Client: Which surface does this nanobody cover on its target, the UPF0102 protein EYQ05_04535 from Pseudomonadota?

Target: MDKRLCNSRYKRRPPGSHHWSEDIAAEFLQRQGLVLLVTNYRNRTGEIDLIMSDDQTLVFVEVKQRRDSQFGRPEESVDIAKQAKLRRTAASYLQRNDRLQSWTCRFDVVAITGSPHAPVCRWIQNAFH

Starting nanobody: QVQLAESGGGLVQAGGSLRLSCAASGRNFRAPYMGWFRQAPGKERDFVAGIYWDNGRTYYADSVKGRFTITRDNYKNTLYLQMDSLKPEDTAVYYCKGFIRDLSLSRLYNVWGQGTLVTVSS

Here is the predicted structure of the unmutated complex.
Amino acid sequence: MDKRLCNSRYKRRPPGSHHWSEDIAAEFLQRQGLVLLVTNYRNRTGEIDLIMSDDQTLVFVEVKQRRDSQFGRPEESVDIAKQAKLRRTAASYLQRNDRLQSWTCRFDVVAITGSPHAPVCRWIQNAFH
Amino acid sequence: QVQLAESGGGLVQAGGSLRLSCAASGRNFRAPYMGWFRQAPGKERDFVAGIYWDNGRTYYADSVKGRFTITRDNYKNTLYLQMDSLKPEDTAVYYCKGFIRDLSLSRLYNVWGQGTLVTVSS
């Protein structure tokens, strides 16, 4: 048990709420050189799948999994209601982290298709504002 | 505040090896992440390898996986990149990057070194 206390992937994840696609997306972005700050951020305003840094830019990431997208039609958009919720949750994160308030921000999407053994990642930077 | 200094670059023949070092200097800080990037002339800066302090996890660009090894000396706040089986396409200026937690000022920021040149001749 104490071997897993330092692993951020097990921290604060309710049963059945996390998905292998989030782990795949995090690893993919880390291999692009982004620094992972938080996985599965939750507060009263909502949830953000991944929070990363790209230099002095905070990158709030929505991970989307599409099973029916056999390499042809990935669903990459985030609807207007979800966008508003993500913006409110990101603002709350910034308010609770004074050390980051001078950073610029962006919202990215990582769309995952395929299986855990053969995932296909599409990274949409600045997916919405 | 925190400064990063790379060393160990130079000229090496294809198939050879080099070891790069990046020393982080400063007071009252932590570096939860450090990594290596490289930039060939006229190209964008590309990720090479990164290591997280808290869990020791390492990440590599596909182009260097199996040939390069990133390590970190906890006592010296020094990052290393062992580069084996070097190829001419590995020729670049190599930059160290650190994600810094300044404990005195309670700040988080990324910092870059000034770079060290690696030239791999055929």
């Amino acid at each position: 048990m104490d071997k897993r206390l330092c692993n951020s992937r097990y921290k604060r994840r309710p049963p059945g709420s996390h998905h292998w696609s989030e782990d795949i997306a995090a690893e993919f972005l880390q291999r692009q050189g982004l620094v992972l700050l938080v996985t599965n951020y939750r507060n009263r305003t909502g949830e953000i799948d991944l929070i990363m840094s790209d230099d002095q830019t905070l990158v709030f990431v929505e991970v989307k999994q599409r099973r029916d997208s056999q390499f042809g039609r990935p669903e990459e958009s985030v609807d207007i209601a979800k966008q508003a919720k993500l913006r409110r949750t990101a603002a709350s994160y910034l308010q609770r982290n004074d050390r980051l308030q001078s950073w610029t921000c962006r919202f990215d999407v990582v769309a995952i298709t395929g299986s855990p053994h053969a995932p296909v990642c599409r990274w949409i930077q600045n997916a919405f504002h | 505040q925190v400064q990063l200094a790379e060393s160990g670059g130079g000229l090496v023949q294809a198939g050879g090896s080099l070891r790069l070092s990046c020393a982080a200097s400063g007071r009252n800080f932590r570096a939860p992440y450090m990594g290596w990037f490289r930039q060939a002339p006229g190209k964008e800066r590309d990720f090479v390898a990164g290591i997280y302090w808290d869990n020791g996890r390492t990440y590599y660009a596909d182009s260097v996986k199996g040939r390069f090894t990133i390590t970190r000396d906890n006592y010296k706040n020094t990052l290393y990149l062992q580069m084996d089986s070097l190829k001419p396409e590995d020729t670049a200026v190599y930059y160290c990057k650190g994600f810094i937690r300044d404990l005195s000022l309670s700040r988080l920021y990324n910092v870059w070194g000034q770079g060290t040149l690696v030239t791999v001749s055929s």

Consultant: It covers part of a helix, neighboring strands and the loops around them. All structures and binding outcomes here are computed, with no experiment behind them. Numbering is sequential along each chain, rather than by an antibody scheme.

Client: The first variant has phenylalanine in place of Tyr33, which rests on target Val35, and valine in place of Ser106, which grazes target Arg99. In which direction does that push predicted binding?

Consultant: Downward, with no reliable pose. Either lost hydroxyl could matter, so the starting design remains the parent sequence, the best so far.

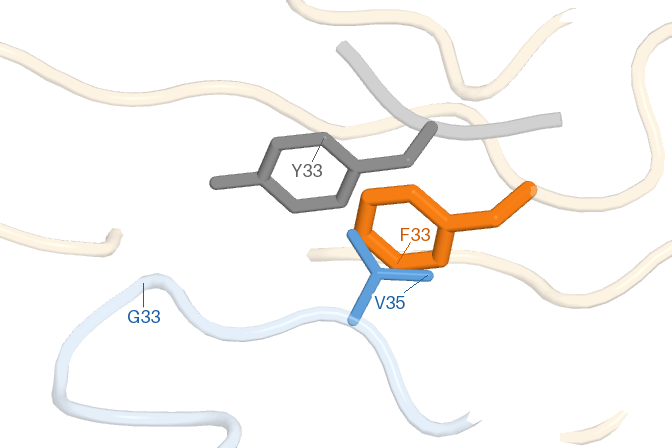
Phenylalanine in place of Tyr33 near target Gly33 and Val35, with the old side chain gray, the new one orange and target residues blue. Only one of the repeated predictions is pictured each time, with dashes for its possible hydrogen bonds; a bond that most other predictions lack is treated as absent in the text.

Client: Asn110 in CDR3 lies against target Asp55 and hydrogen-bonds to its backbone, while its own backbone bonds to target Gln56. Which way does modelled binding move with glycine there?

Consultant: Sharply downward, and the pose becomes uncertain. Glycine probably removes a polar anchor and loosens the loop. Asparagine stays.

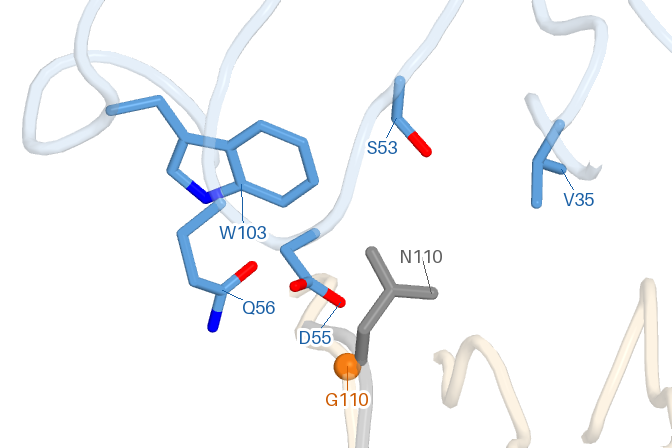
Glycine in place of Asn110, overlaid on the parent pose near target Asp55 and Gln56.

Client: Next is arginine in place of Tyr33, over target Val35, with methionine in place of Tyr59, which lies against target Glu27 and Gln30. True or false: this variant is expected to outperform the parent sequence.

Consultant: False, it is expected to underperform badly, without a dependable pose. Both rings may supply useful packing, though their roles cannot be separated here. Both tyrosines stay.

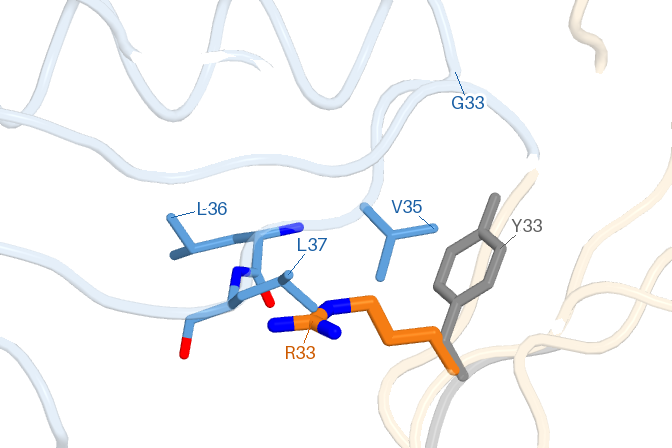
Arginine in place of Tyr33, overlaid on the parent pose near target Val35 and Leu37.

Client: Phe99 in CDR3 touches target Val35, Leu37 and Trp103. With leucine in its place, is the variant predicted to be the better binder?

Consultant: Yes, predicted better, and it becomes the parent sequence. Leucine retains only the Trp103 contact, and binder Tyr52 stops packing against target Leu36. Lost contacts do not explain a gain; perhaps the smaller hydrophobic side chain sits more comfortably.

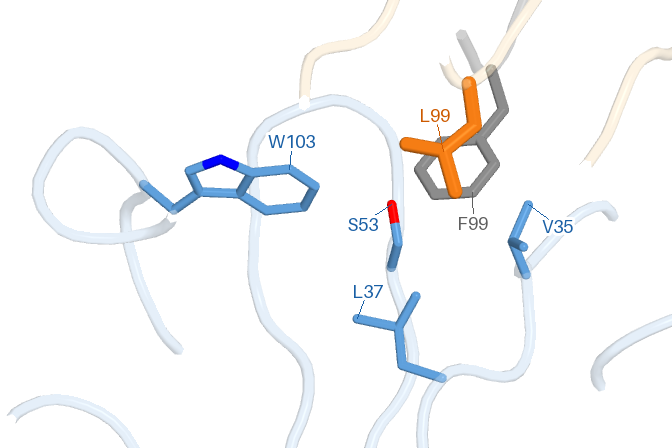
Leucine in place of Phe99, with target Val35, Leu37 and Trp103.

Client: Binder Arg101 sits near the like charge of target Arg99, which Ser106 only brushes. State how aspartate in place of Arg101, with asparagine in place of Ser106, alters the modelled interaction.

Consultant: It is enhanced, and both substitutions carry forward. Asp101 forms a salt bridge with that arginine, and Asn106 packs against it. Turning repulsion into attraction plausibly helps, although asparagine may share the credit.

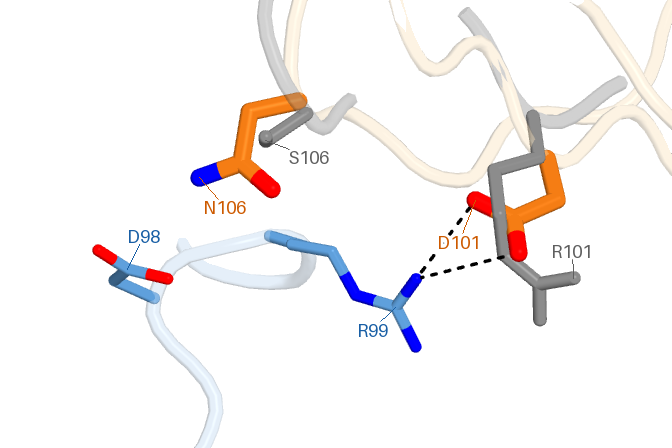
Aspartate in place of Arg101 and asparagine in place of Ser106, with target Asp98 and Arg99.

Client: Leu108 now rests on target Leu100 and makes a backbone hydrogen bond to target Trp103. In which direction does glutamate in its place push predicted binding?

Consultant: Steeply downward, leaving no trustworthy pose. Burying a charge against a hydrophobic neighbor is probably costly. Leucine stays.

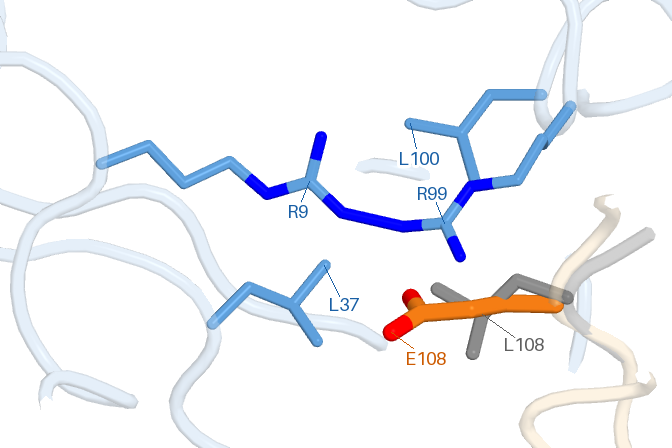
Glutamate in place of Leu108, overlaid on the parent pose near target Arg99 and Leu100.

Client: Take phenylalanine in place of that same Leu108, plus serine in place of Tyr109, which skims target Gln56 and Trp103. Which way does computed binding move?

Consultant: Far downward, so neither is kept. Yet Phe108 preserves leucine's contacts and adds packing and a backbone hydrogen bond with target Arg99, while Ser109 skims the same residues as before. The contacts leave the drop unexplained; the ring may be too bulky, or Tyr109 may support the loop.

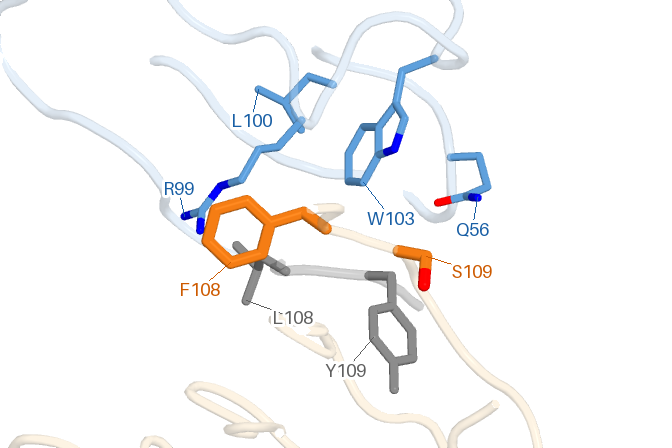
Phenylalanine in place of Leu108 and serine in place of Tyr109, with target Gln56, Arg99, Leu100 and Trp103.

Client: Tyr59 lies on target Glu27 and Gln30, hydrogen-bonding to the latter, and Leu99 meets target Trp103. True or false: arginine in place of Tyr59, with isoleucine in place of Leu99, is expected to beat the parent sequence.

Consultant: False, it is expected to fall far behind, with no convincing pose. The ring's fit against the helix may be missed, or isoleucine may branch too near the backbone. Both are dropped.

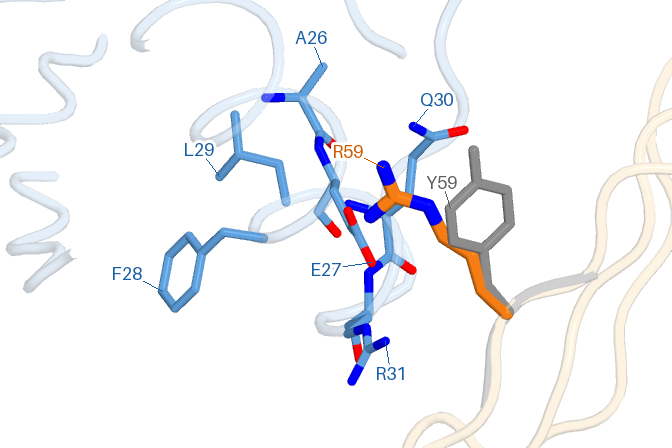
Arginine in place of Tyr59, overlaid on the parent pose near target Glu27, Gln30 and Arg31.

Client: Asp54 in CDR2 grazes target Met1, Arg4 and Cys6, and Asn106 leans on target Arg99. With glycine in place of Asp54 and lysine in place of Asn106, is the variant predicted to bind better?

Consultant: No, predicted worse, and the parent sequence stands. Gly54 has no consistent target contact, and Lys106 scarcely reaches Arg99. Like charges may repel there, though losing the aspartate could also contribute.

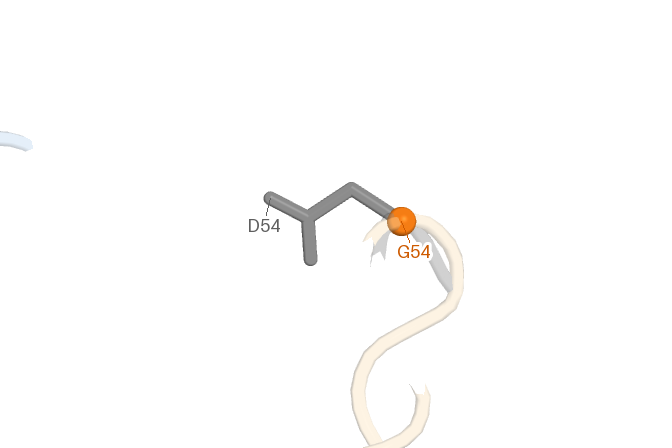
Glycine in place of Asp54, with the parent overlaid on the variant's pose and no target residue close enough to draw.

Client: Leu99 contacts target Trp103, and Asp101 pairs with target Arg99. State how glutamate in place of Leu99, with glycine in place of Asp101, alters the predicted interaction.

Consultant: It is greatly diminished, and no pose is reliable. The pair puts charge at a hydrophobic contact and removes the salt bridge's acid; either might suffice. Neither is retained.

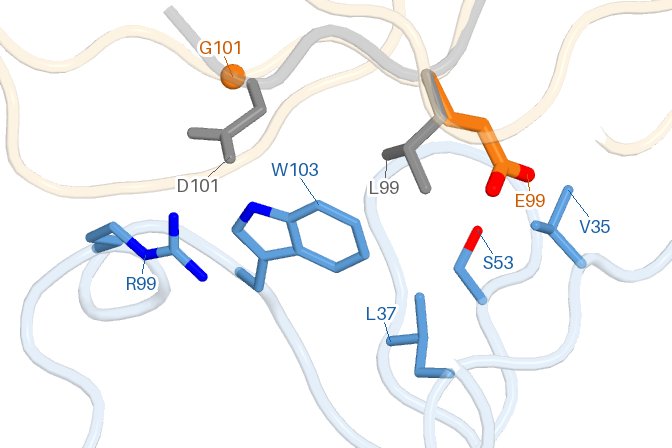
Glutamate in place of Leu99 and glycine in place of Asp101, overlaid on the parent pose near target Val35, Arg99 and Trp103.

Client: Pro32 in CDR1 has no lasting target contact, and Arg107 only brushes target Arg99 and Ser102. In which direction does leucine in place of each push modelled binding?

Consultant: Upward, giving a new parent sequence. Leu32 packs against target Cys6 and Leu107 against target Arg99, although framework Phe37 loses touch with target Gly33. Added hydrophobic contact and less positive charge near Arg99 could both help.

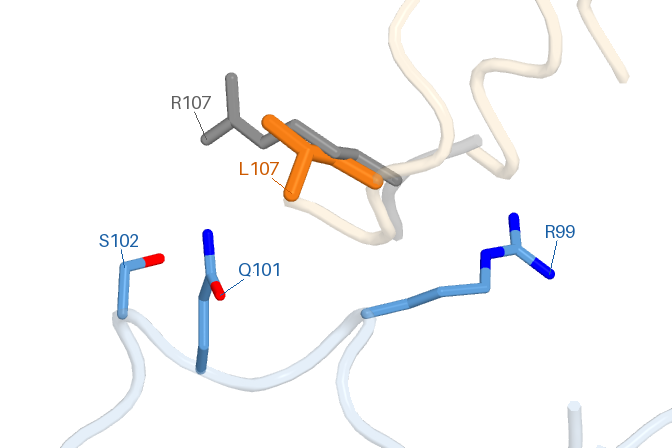
Leucine in place of Arg107, with target Arg99, Gln101 and Ser102.

Client: Now take glutamate in place of Leu99, still against target Trp103, with glutamine in place of Asp102, which grazes target Arg99. Which way does predicted binding move?

Consultant: Strongly downward, without a credible pose, so both are discarded. Asp101 is present this time, which strengthens the suspicion that binder position 99 rejects charge, though glutamate is again not the only substitution.

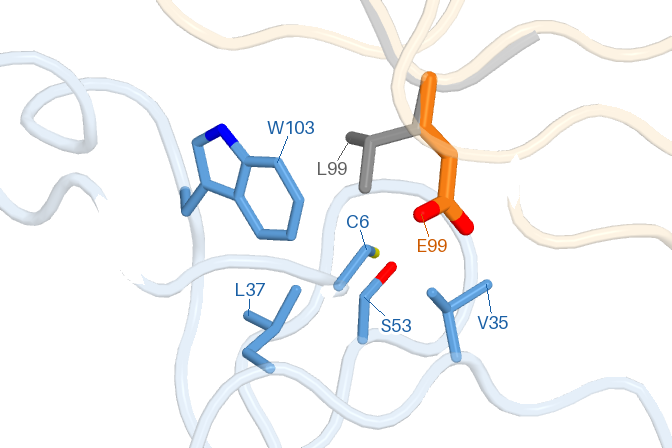
Glutamate in place of Leu99, overlaid on the parent pose near target Val35, Leu37 and Trp103.

Client: Leu108 now touches target Leu5 and Leu100, with backbone hydrogen bonds to target Arg99 and Trp103. True or false: glutamine in its place is expected to outperform the parent sequence.

Consultant: False, it is expected to do much worse and is not kept. Gln108 holds on to Leu100 and Trp103 but loses Leu5 and the Arg99 bond. Binder Asn106 gains a hydrogen bond to Arg99, while Asn110 loses one to target Gln56. Even uncharged polarity seems ill suited between these leucines.

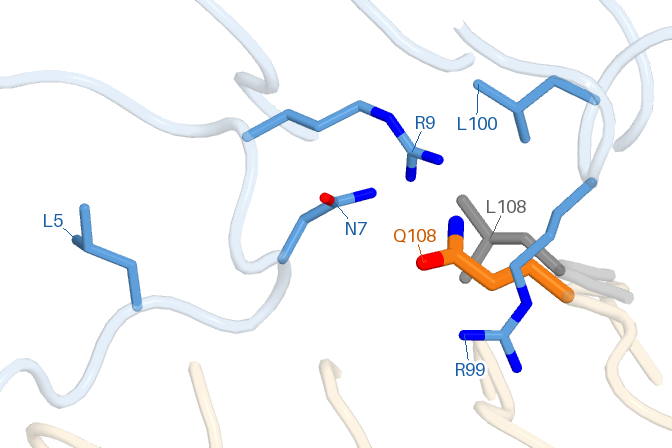
Glutamine in place of Leu108, with target Leu5, Arg99 and Leu100.

Client: With aspartate in place of Leu108, at those same contacts, is the variant predicted to be the better binder?

Consultant: No, predicted far worse, with the pose in doubt. A short, charged side chain presumably cannot replace the hydrophobic packing, even with an arginine nearby. Leucine remains.

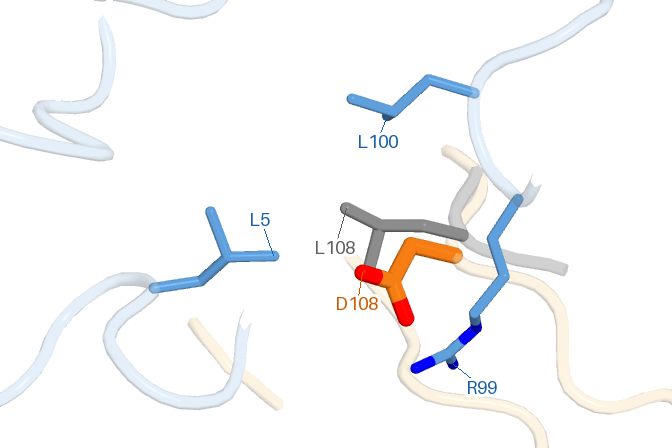
Aspartate in place of Leu108, overlaid on the parent pose near target Leu5, Arg99 and Leu100.

Client: Consider proline in place of Asp101, the partner of target Arg99, and lysine in place of Leu108, which meets target Leu5 and Leu100. State how this alters the computed interaction.

Consultant: It is severely diminished, with no dependable pose, and the parent sequence is unchanged. Proline cannot form the salt bridge and may distort CDR3, while lysine brings charge to a hydrophobic patch. Either could be responsible.

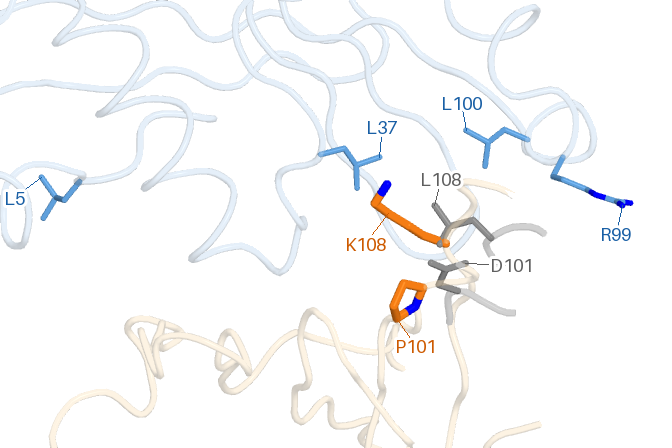
Proline in place of Asp101 and lysine in place of Leu108, with target Leu5, Arg99 and Leu100.

Client: Which design comes out best overall?

Consultant: The one with leucine in place of Pro32, Phe99 and Arg107, aspartate in place of Arg101 and asparagine in place of Ser106. It is predicted to bind far better than the start, with a confidently modelled interface.

Final nanobody: QVQLAESGGGLVQAGGSLRLSCAASGRNFRALYMGWFRQAPGKERDFVAGIYWDNGRTYYADSVKGRFTITRDNYKNTLYLQMDSLKPEDTAVYYCKGLIDDLSLNLLYNVWGQGTLVTVSS

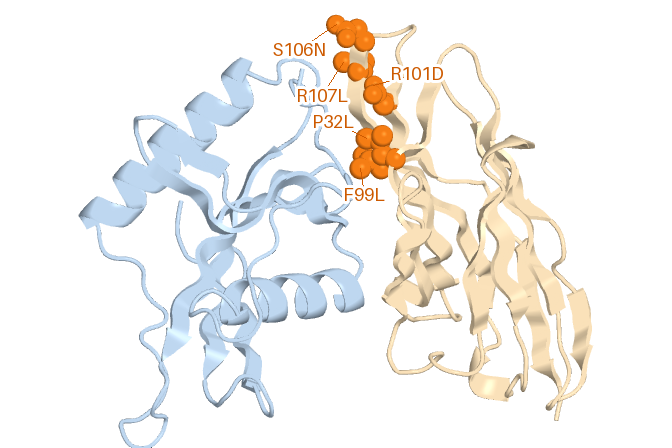
The final complex, with the target pale blue, the binder pale orange and side chains that differ from the start as orange spheres.

Client: What does this target want from a binder?

Consultant: The predictions favor leucine at binder position 99, against target Trp103, and at 108, against target Leu5 and Leu100, with Asn110 anchoring target Asp55 and Gln56. Around target Arg99 they favor an acid at 101 and neutral packing from Asn106 and Leu107. Those three, like Leu32 against target Cys6, are supported only by paired substitutions.

The favored design also keeps Tyr33 on target Val35, and Tyr52 and Tyr59 hydrogen-bonded to target Gln30. Binder Arg57 pairs with target Glu27, framework Phe47 covers the helix end, and Trp112 bonds to target Asp55, though these three and Tyr52 are never varied.

The predictions argue most clearly against polar or charged side chains at 108 and glycine at 110. More tentatively, they disfavor charge at binder position 99, positive charge beside target Arg99, and replacing Tyr33 or Tyr59.